# Designing a minibinder against a DUF4426 domain-containing protein

The target is a DUF4426 domain-containing protein from Alteromonadaceae.

Target sequence: MNKEANTKMKIKFICLSAWVIFAAISAQASAEIKKDLGDWEVHYIALTTTFLSPEIARANNIVRSGRNALVNISVLNKRTKEAQEVNITGTARNLLGTSKTLAFTQVKEGKAIYYLASVGFSDKEILRFDIDINQGRSNQNLQFQQTMYVED

Starting binder sequence: SAEEQDEIALAQLNELYDILKEAYDEAKDAIENTTSDEDREEFKKLAKILSFQLLPVMIKMAAVIRQLRRYHQ

This is the structural model for those sequences.
């Protein structure tokens, strides 16, 4: 059995195991930012993209900048906690009324499904997010705001 | 406490990140060093999967770090 075959099998095992390990770690973390919307539990966060290494940002087509935020949305069935495929659209609006459209991309890996959008911001800008989530006849709206700080 | 739980979670996320990052680097190295087109394509697929798996881990690490800072405000 050659080195390439052994390496391939090790990496495949890691890929298979990673979601189980990640889920276990996430369950131990303190309160997540979430909201009950109808039959859904919606998890949301906005983070400056500098938390990513340049290589991982490039691999995932994310613009890495101290003036760019990643909006991460996960939609779970409230009872089963199963990830849901949804149609998702939204805007981020500042206090002056300037609106930016959020273009969400789905990331699906194993049973995990989440939605990512990028938005640029100015230092200390308050962004008001208004996000519509649709699946069949289920229609829900998520609103939250966050003060954004430029990171150098 | 909630702070202690988040510190433990962050340490565990760092360990998971290191495991995934090492596997990602190994897959990237294998892409350049393999002579078999079939194996190269398999390593490319694995590197892509690992990059997708690294993303939510890094998001969660950043979220936990933000929460740990809030405990001191």
């Amino acid at each position: 059995m050659n080195k390439e075959a052994n390496t391939k099998m090790k990496i495949k095992f890691i890929c298979l195991s990673a979601w189980v390990i990640f889920a276990a770690i996430s369950a131990q973390a303190s309160a997540e930012i979430k909201k009950d919307l109808g039959d859904w539990e919606v998890h949301y966060i906005a983070l400056t993209t500098t938390f990513l290494s340049p290589e991982i940002a490039r691999a995932n087509n994310i613009v890495r900048s101290g003036r760019n935020a990643l909006v991460n949305i996960s939609v779970l069935n409230k009872r089963t906690k199963e990830a849901q495929e949804v149609n998702i659209t939204g805007t981020a609006r500042n206090l002056l009324g300037t609106s930016k459209t959020l273009a969400f991309t789905q990331v699906k890996e194993g049973k995990a499904i989440y939605y990512l959008a990028s938005v640029g911001f100015s230092d200390k800008e308050i962004l008001r997010f208004d996000i519509d989530i649709n699946q069949g006849r289920s229609n829900q709206n998520l609103q939250f705001q966050q003060t954004m700080y430029v990171e150098d | 406490s909630a702070e202690e739980q988040d510190e433990i979670a962050l340490a565990q996320l760092n360990e998971l990140y290191d495991i995934l990052k090492e596997a990602y680097d190994e897959a990237k190295d294998a892409i350049e060093n393999t002579t078999s087109d079939e194996d190269r394509e398999e390593f490319k697929k694995l590197a892509k999967i690992l990059s997708f798996q690294l993303l939510p881990v890094m998001i969660k690490m950043a979220a936990v770090i933000r929460q740990l800072r809030r405990y001191h405000q």

All structures here are modelled, and every effect on binding is a computed judgement of the interface, with nothing measured.

## 1. Lys21→Phe

Lys21, in the binder's first helix, only grazes target Glu55. With phenylalanine here, computed binding stays about level, and the starting design remains the current lead. The ring rests against target Ile56, but this added nonpolar contact seems to count for little.

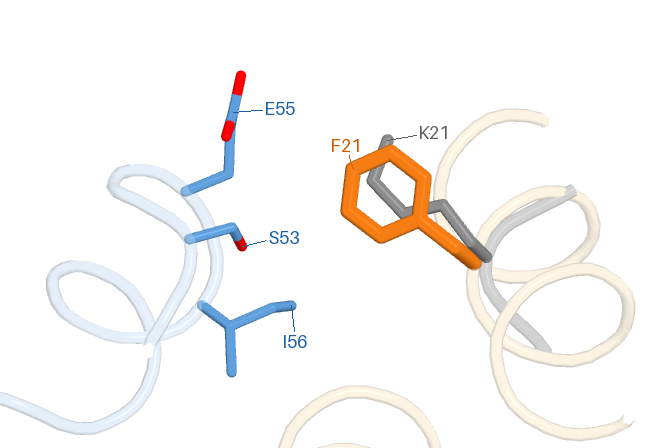
Lys21→Phe near target Ser53, Glu55 and Ile56, with the old side chain gray, the new one orange and target residues blue. These views use one predicted model apiece and draw its polar contacts as dashes; the description keeps to bonds found in a majority of the models.

## 2. Leu54→Ile

Leu54, in the binder's second helix, lies against target Ile56. Computed binding goes up, and this candidate becomes the current lead. Isoleucine keeps the same partner, while binder Tyr24 loses touch with it. The contacts do not explain the gain, though the different branching may fit better.

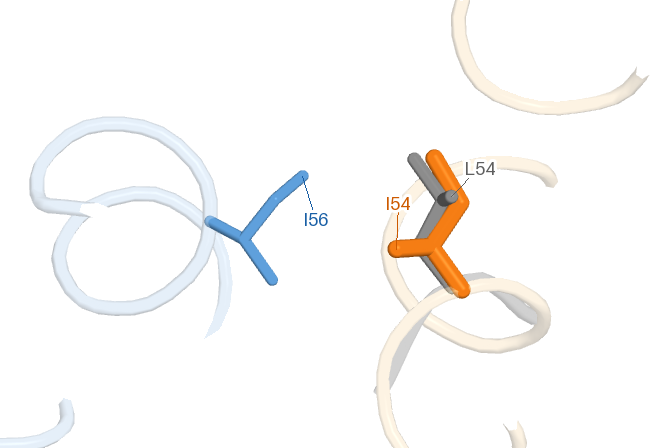
Leu54→Ile beside target Ile56.

## 3. Ser51→Asp and Ala63→Lys

In the second helix, Ser51 hydrogen-bonds through its backbone to target Asn60, and Ala63 skims target Ala31, Ile45 and Leu47. The pair brings a predicted loss and is dropped.

Asp51 gives up the Asn60 bond, hydrogen-bonds to target Ser53 and meets target Ile56, but it sits close to the negative charge of target Glu55. Lys63 leans on target Ile45. Charge repulsion is a plausible cause, although either change could be responsible.

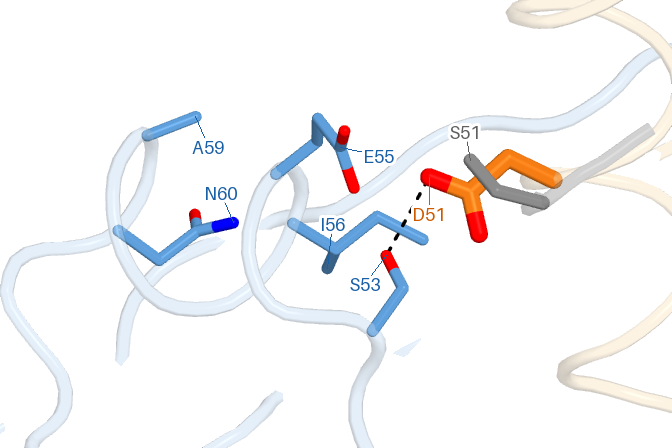
Ser51→Asp among target Ser53, Glu55, Ile56, Ala59 and Asn60.

## 4. Met58→Tyr

Met58, in the second helix, nestles against target Phe51, Leu52 and Ile56. Computed binding goes down, so methionine stays. Tyrosine keeps those partners and adds a hydrogen bond to the backbone of target Ser53, while binder Ile59 shifts from target Phe51 to Leu47. The rigid ring may be too bulky to sit here without disturbing its neighbours.

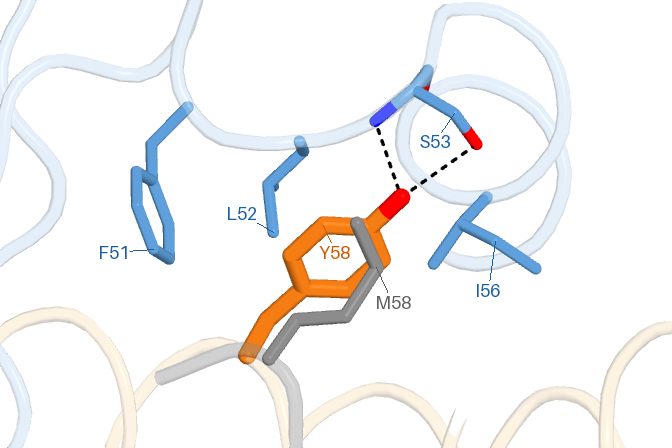
Met58→Tyr with target Phe51, Leu52, Ser53 and Ile56.

## 5. Ala27→Gly and Met58→Tyr

Ala27, in the first helix, makes only glancing contact with target Ile11, and Met58 rests on target Phe51, Leu52 and Ile56. The result is a predicted loss, and neither change is kept. Gly27 remains marginal to the interface, and Tyr58 repeats its contacts from candidate 4. Since tyrosine alone is unfavorable, it could account for the decline without any help from the glycine.

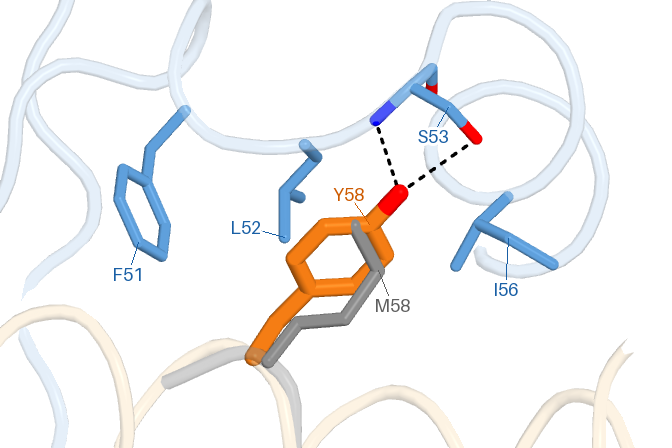
Met58→Tyr beside target Phe51, Leu52, Ser53 and Ile56.

## 6. Leu46→Met and Leu55→Phe

Both leucines are in the second helix. Leu46 touches target Ile11 and Lys12, and Leu55 touches target Leu52, Asn60 and Ile62. Computed binding falls, leaving the current lead in place.

Both replacements keep the old partners and reach further, Met46 to target Lys8 and Phe55 to target Ile56, Leu70, Tyr114 and Leu116. Meanwhile, the binder's first helix loses contacts with target Glu55. The larger ring may push the helices out of position, but its effect cannot be separated from the methionine's.

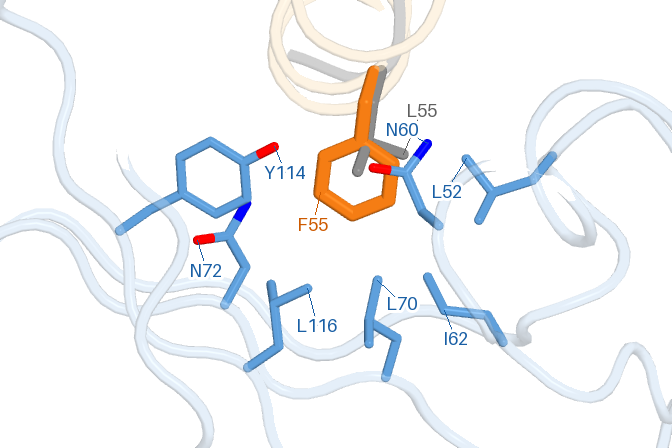
Leu55→Phe among target Leu52, Asn60, Ile62, Leu70, Tyr114 and Leu116.

## 7. Pro56→Met and Met58→Gln

Pro56 sits within the second helix against target Phe22 and Tyr114, while Met58 meets target Phe51, Leu52 and Ile56. Together the changes give a predicted gain, making this the current lead.

Met56 keeps both aromatic partners and adds target Trp19, and binder Phe52 now also lies against Trp19 and Tyr114. Gln58 retains target Leu52 and hydrogen-bonds to the side chain and backbone of target Ser53. Methionine may fill the aromatic patch better, and removing a proline may relax the helix, though neither change is tested alone.

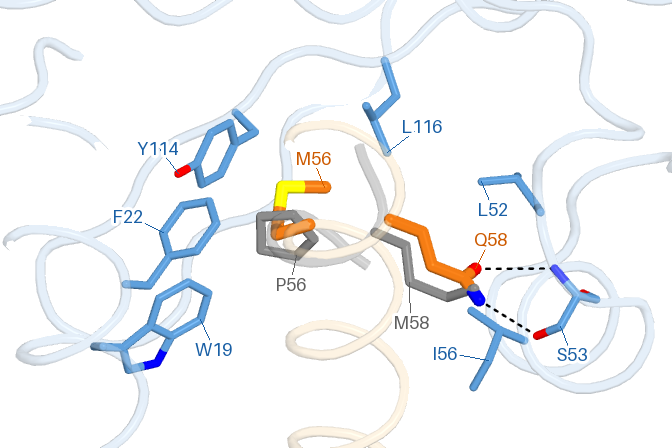
Pro56→Met and Met58→Gln with target Trp19, Phe22, Leu52, Ser53, Ile56 and Tyr114.

## 8. Glu26→Leu and Arg66→Gln

Glu26, in the first helix, forms a salt bridge with target Lys10. Arg66, in the second, touches target Ile45 and hydrogen-bonds to target Gln146 and the Ala46 backbone. Computed binding is essentially unchanged, and the pair is not adopted.

Leu26 rests against Lys10, and Gln66 keeps the arginine's contacts except for Gln146. The lost polar interactions appear dispensable, unless the two changes offset each other.

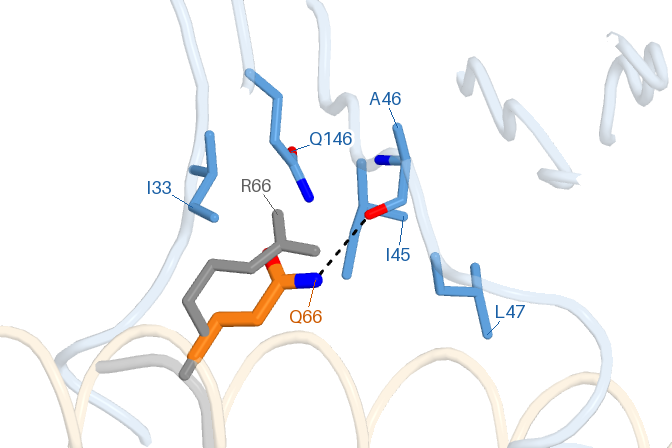
Arg66→Gln near target Ile45, Ala46, Leu47 and Gln146.

## 9. Asp39→Lys and Ser51→Ile

Asp39, early in the second helix, pairs with target Lys8 but lies near the like charge of target Glu4. Ser51 has its backbone hydrogen bond to target Asn60. Computed binding rises, and the candidate takes over as the current lead.

Lys39 forms a salt bridge with Glu4, turning a repulsion into an attraction. Ile51 trades the Asn60 bond for nonpolar contact with target Ile56 and Ala59, and binder Phe52 gains target Ala112. Both changes suit their surroundings, so either or both could supply the gain.

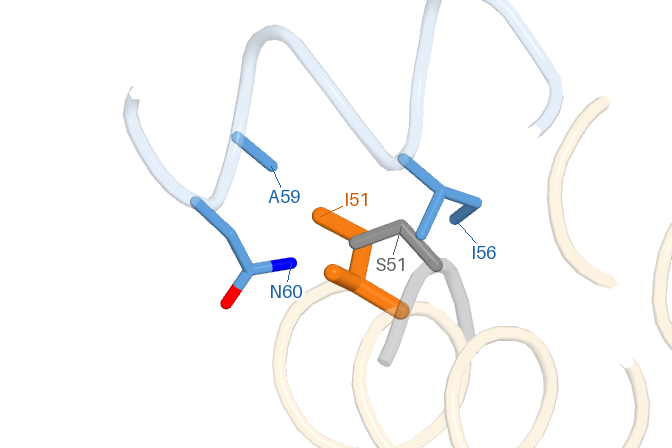
Ser51→Ile beside target Ile56, Ala59 and Asn60.

## 10. Ala2→Glu and Ala9→Ile

In the first helix, Ala2 brushes target Ser30, and Ala9 lightly meets target Ile25, Gln28 and Ala29. There is no clear predicted difference, so both alanines stay. Glu2 finds no lasting partner, while Ile9 settles against Gln28 and Ala29. Binder Asp6 loses hydrogen bonds to the target backbone at Ser30 and Ala31, which may cancel the extra packing.

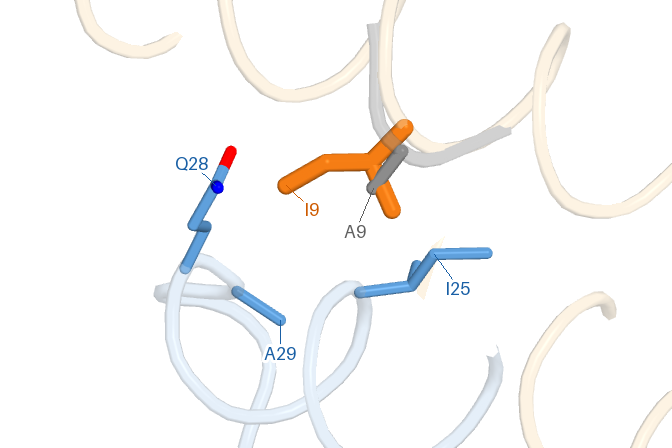
Ala9→Ile near target Ile25, Gln28 and Ala29.

## 11. Phe43→Tyr and Ile59→Tyr

In the second helix, Phe43 covers target Thr7, Lys8 and Ile11, and Ile59 contacts target Asn72 and Tyr114. The predicted loss is large, and both changes are discarded.

Tyr43 loses Thr7 and hydrogen-bonds to the backbone of target Glu4. Tyr59 leaves Tyr114 and lies against target Ile45, Leu47, Leu70 and Asn72. A bulky ring with a polar tip may fit poorly on these largely nonpolar strands, but the tyrosine at 43 could also be at fault.

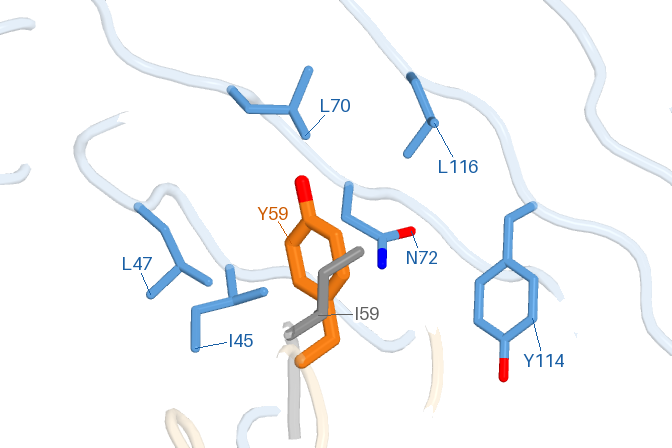
Ile59→Tyr among target Ile45, Leu47, Leu70, Asn72 and Tyr114.

## 12. Ile51→Ala and Arg66→Gln

Ile51 lies against target Ile56 and Ala59, and Arg66 hydrogen-bonds to target Gln146. Computed binding goes down, and the current lead stands.

Ala51 recovers the backbone bond to target Asn60 but loses the isoleucine's packing, and binder Met56 loses target Trp19. Gln66 touches target Ile45 and bonds to the Ala46 backbone. Because Arg66→Gln is part of the neutral candidate 8, the smaller side chain at 51 is the likelier cause.

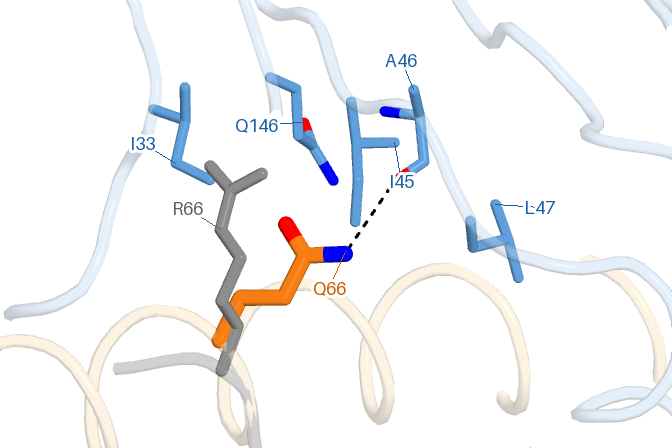
Arg66→Gln with target Ile45, Ala46, Leu47 and Gln146.

## 13. Lys60→Ala

Lys60, in the second helix, runs along target Phe22 and Ser26 and hydrogen-bonds to the backbone of target Ala31. The change leaves computed binding about where it was and is not carried forward. Alanine retains only Phe22, suggesting that the lysine's length and charge add little. The salt bridge from binder Lys39 to target Glu4 also disappears without evident cost.

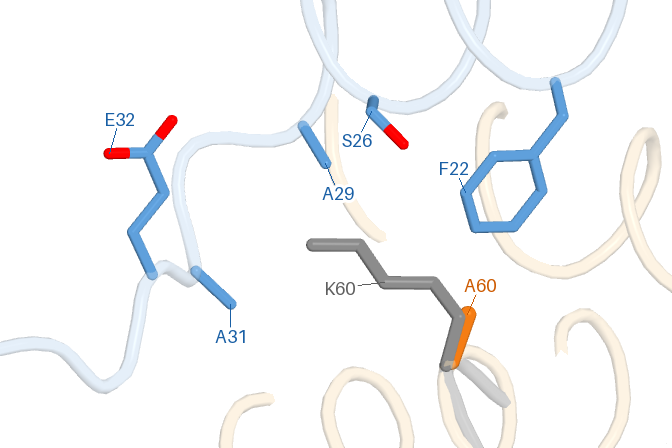
Lys60→Ala near target Phe22, Ser26, Ala31 and Glu32.

## 14. Val64→Ala

Val64, further along the same helix, is only just within reach of target Ala31. Computed binding holds steady, and valine stays. Alanine makes no consistent contact with the target, so this position probably lies outside the part of the interface that matters.

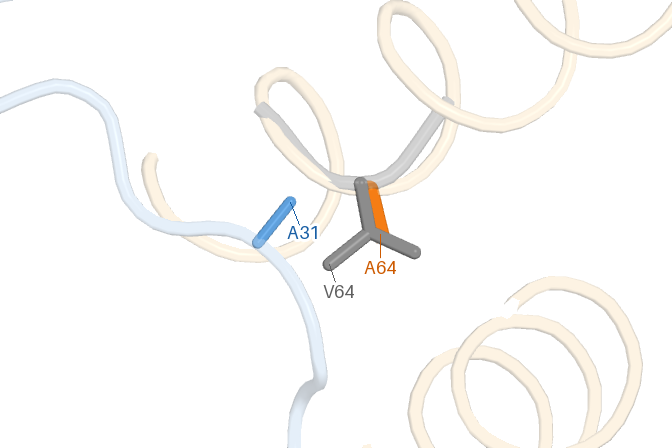
Val64→Ala near target Ala31.

## 15. Leu46→Ala and Lys60→Arg

Leu46 sits against target Ile11 and Lys12, while Lys60 meets target Phe22, Ser26 and the Ala31 backbone. Computed binding drops sharply, and the pair is set aside.

Ala46 scarcely reaches target Ile11 and Cys15. Arg60 keeps Phe22 and the Ala31 bond but loses Ser26. Since position 60 tolerates alanine, the lost leucine packing is the more likely cause, though a penalty from arginine's bulk is not excluded.

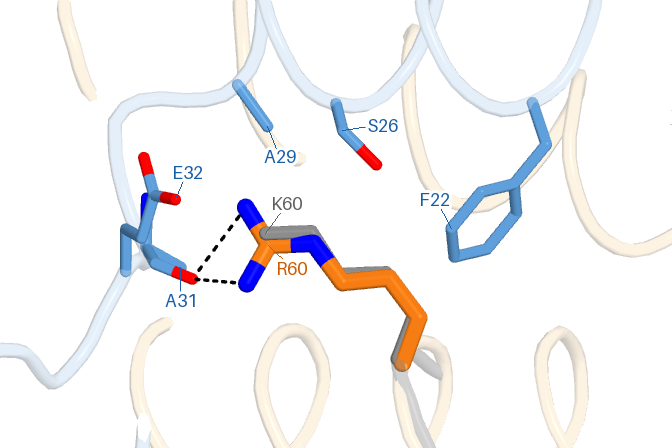
Lys60→Arg near target Phe22, Ser26, Ala31 and Glu32.

## 16. Lys21→Leu

Lys21 lies at the fringe of the interface, close to target Glu55. Neither a gain nor a loss is predicted, and the current lead is kept. Leucine is just as distant from Glu55. Together with the phenylalanine result, this suggests that making position 21 nonpolar achieves little.

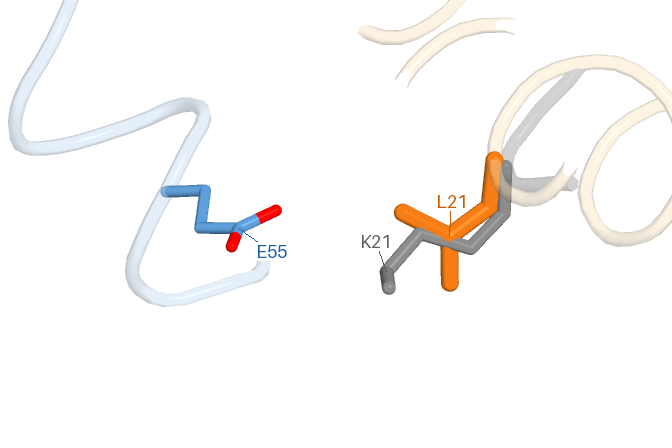
Lys21→Leu near target Glu55.

## 17. Gln58→Val and Arg66→Leu

Gln58 touches target Phe51 and Leu52 and hydrogen-bonds to the Ser53 backbone, while Arg66 bonds to target Gln146. Computed binding hardly moves, so neither change is retained.

Val58 keeps Phe51 and Leu52, and Leu66 rests on target Ile45. Both hydrogen bonds vanish, which suggests that neither is essential. Tyrosine also bonds to Ser53 yet fares poorly, so fit probably matters more than hydrogen bonding at 58.

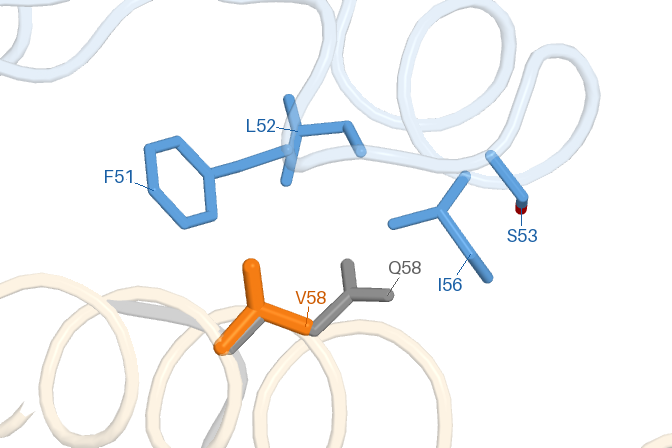
Gln58→Val with target Phe51, Leu52, Ser53 and Ile56.

## What the predictions favor

The best design is candidate 9, which carries Asp39→Lys, Ser51→Ile, Leu54→Ile, Pro56→Met and Met58→Gln. It shows a large predicted gain over the start, and its interface is modelled with confidence.

Final binder sequence: SAEEQDEIALAQLNELYDILKEAYDEAKDAIENTTSDEKREEFKKLAKILIFQILMVQIKMAAVIRQLRRYHQ

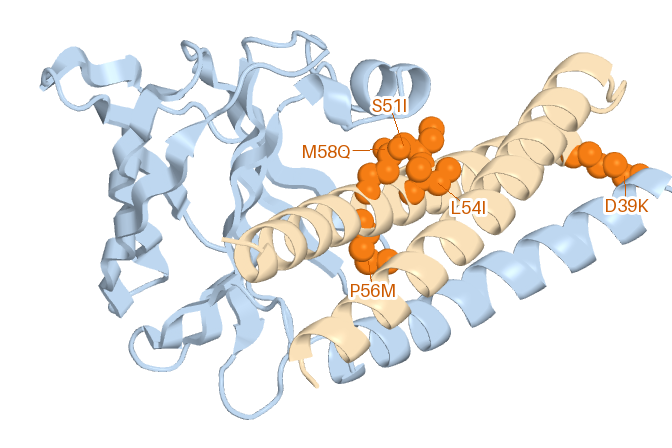
The final complex, with the target pale blue, the binder pale orange and side chains that differ from the start as orange spheres.

The predictions favor a mostly nonpolar face on the binder's second helix. Phe43 and Leu46 cover the target helix around Ile11, Ile51 and Ile54 meet target Ile56, and Phe52 and Met56 engage target Trp19 and Tyr114. Isoleucine at 54 is the only gain traced to a single change, while support for Leu46, Ile51 and Met56 comes from paired changes. In the first helix, Leu13 and Leu16, never varied, add contact around target Phe22.

Position 58 appears to want a non-aromatic side chain of moderate size, such as glutamine or valine. Lysine at 39 complements target Glu4, although its salt bridge may be optional. Binder positions 21, 60, 64 and 66 look more forgiving.

Tyrosine at 58 is disfavored on its own. On the less certain evidence of paired changes, the predictions also argue against aromatic rings at 55 and 59, tyrosine at 43, alanine at 46 or 51, and a negative charge at 51 beside target Glu55.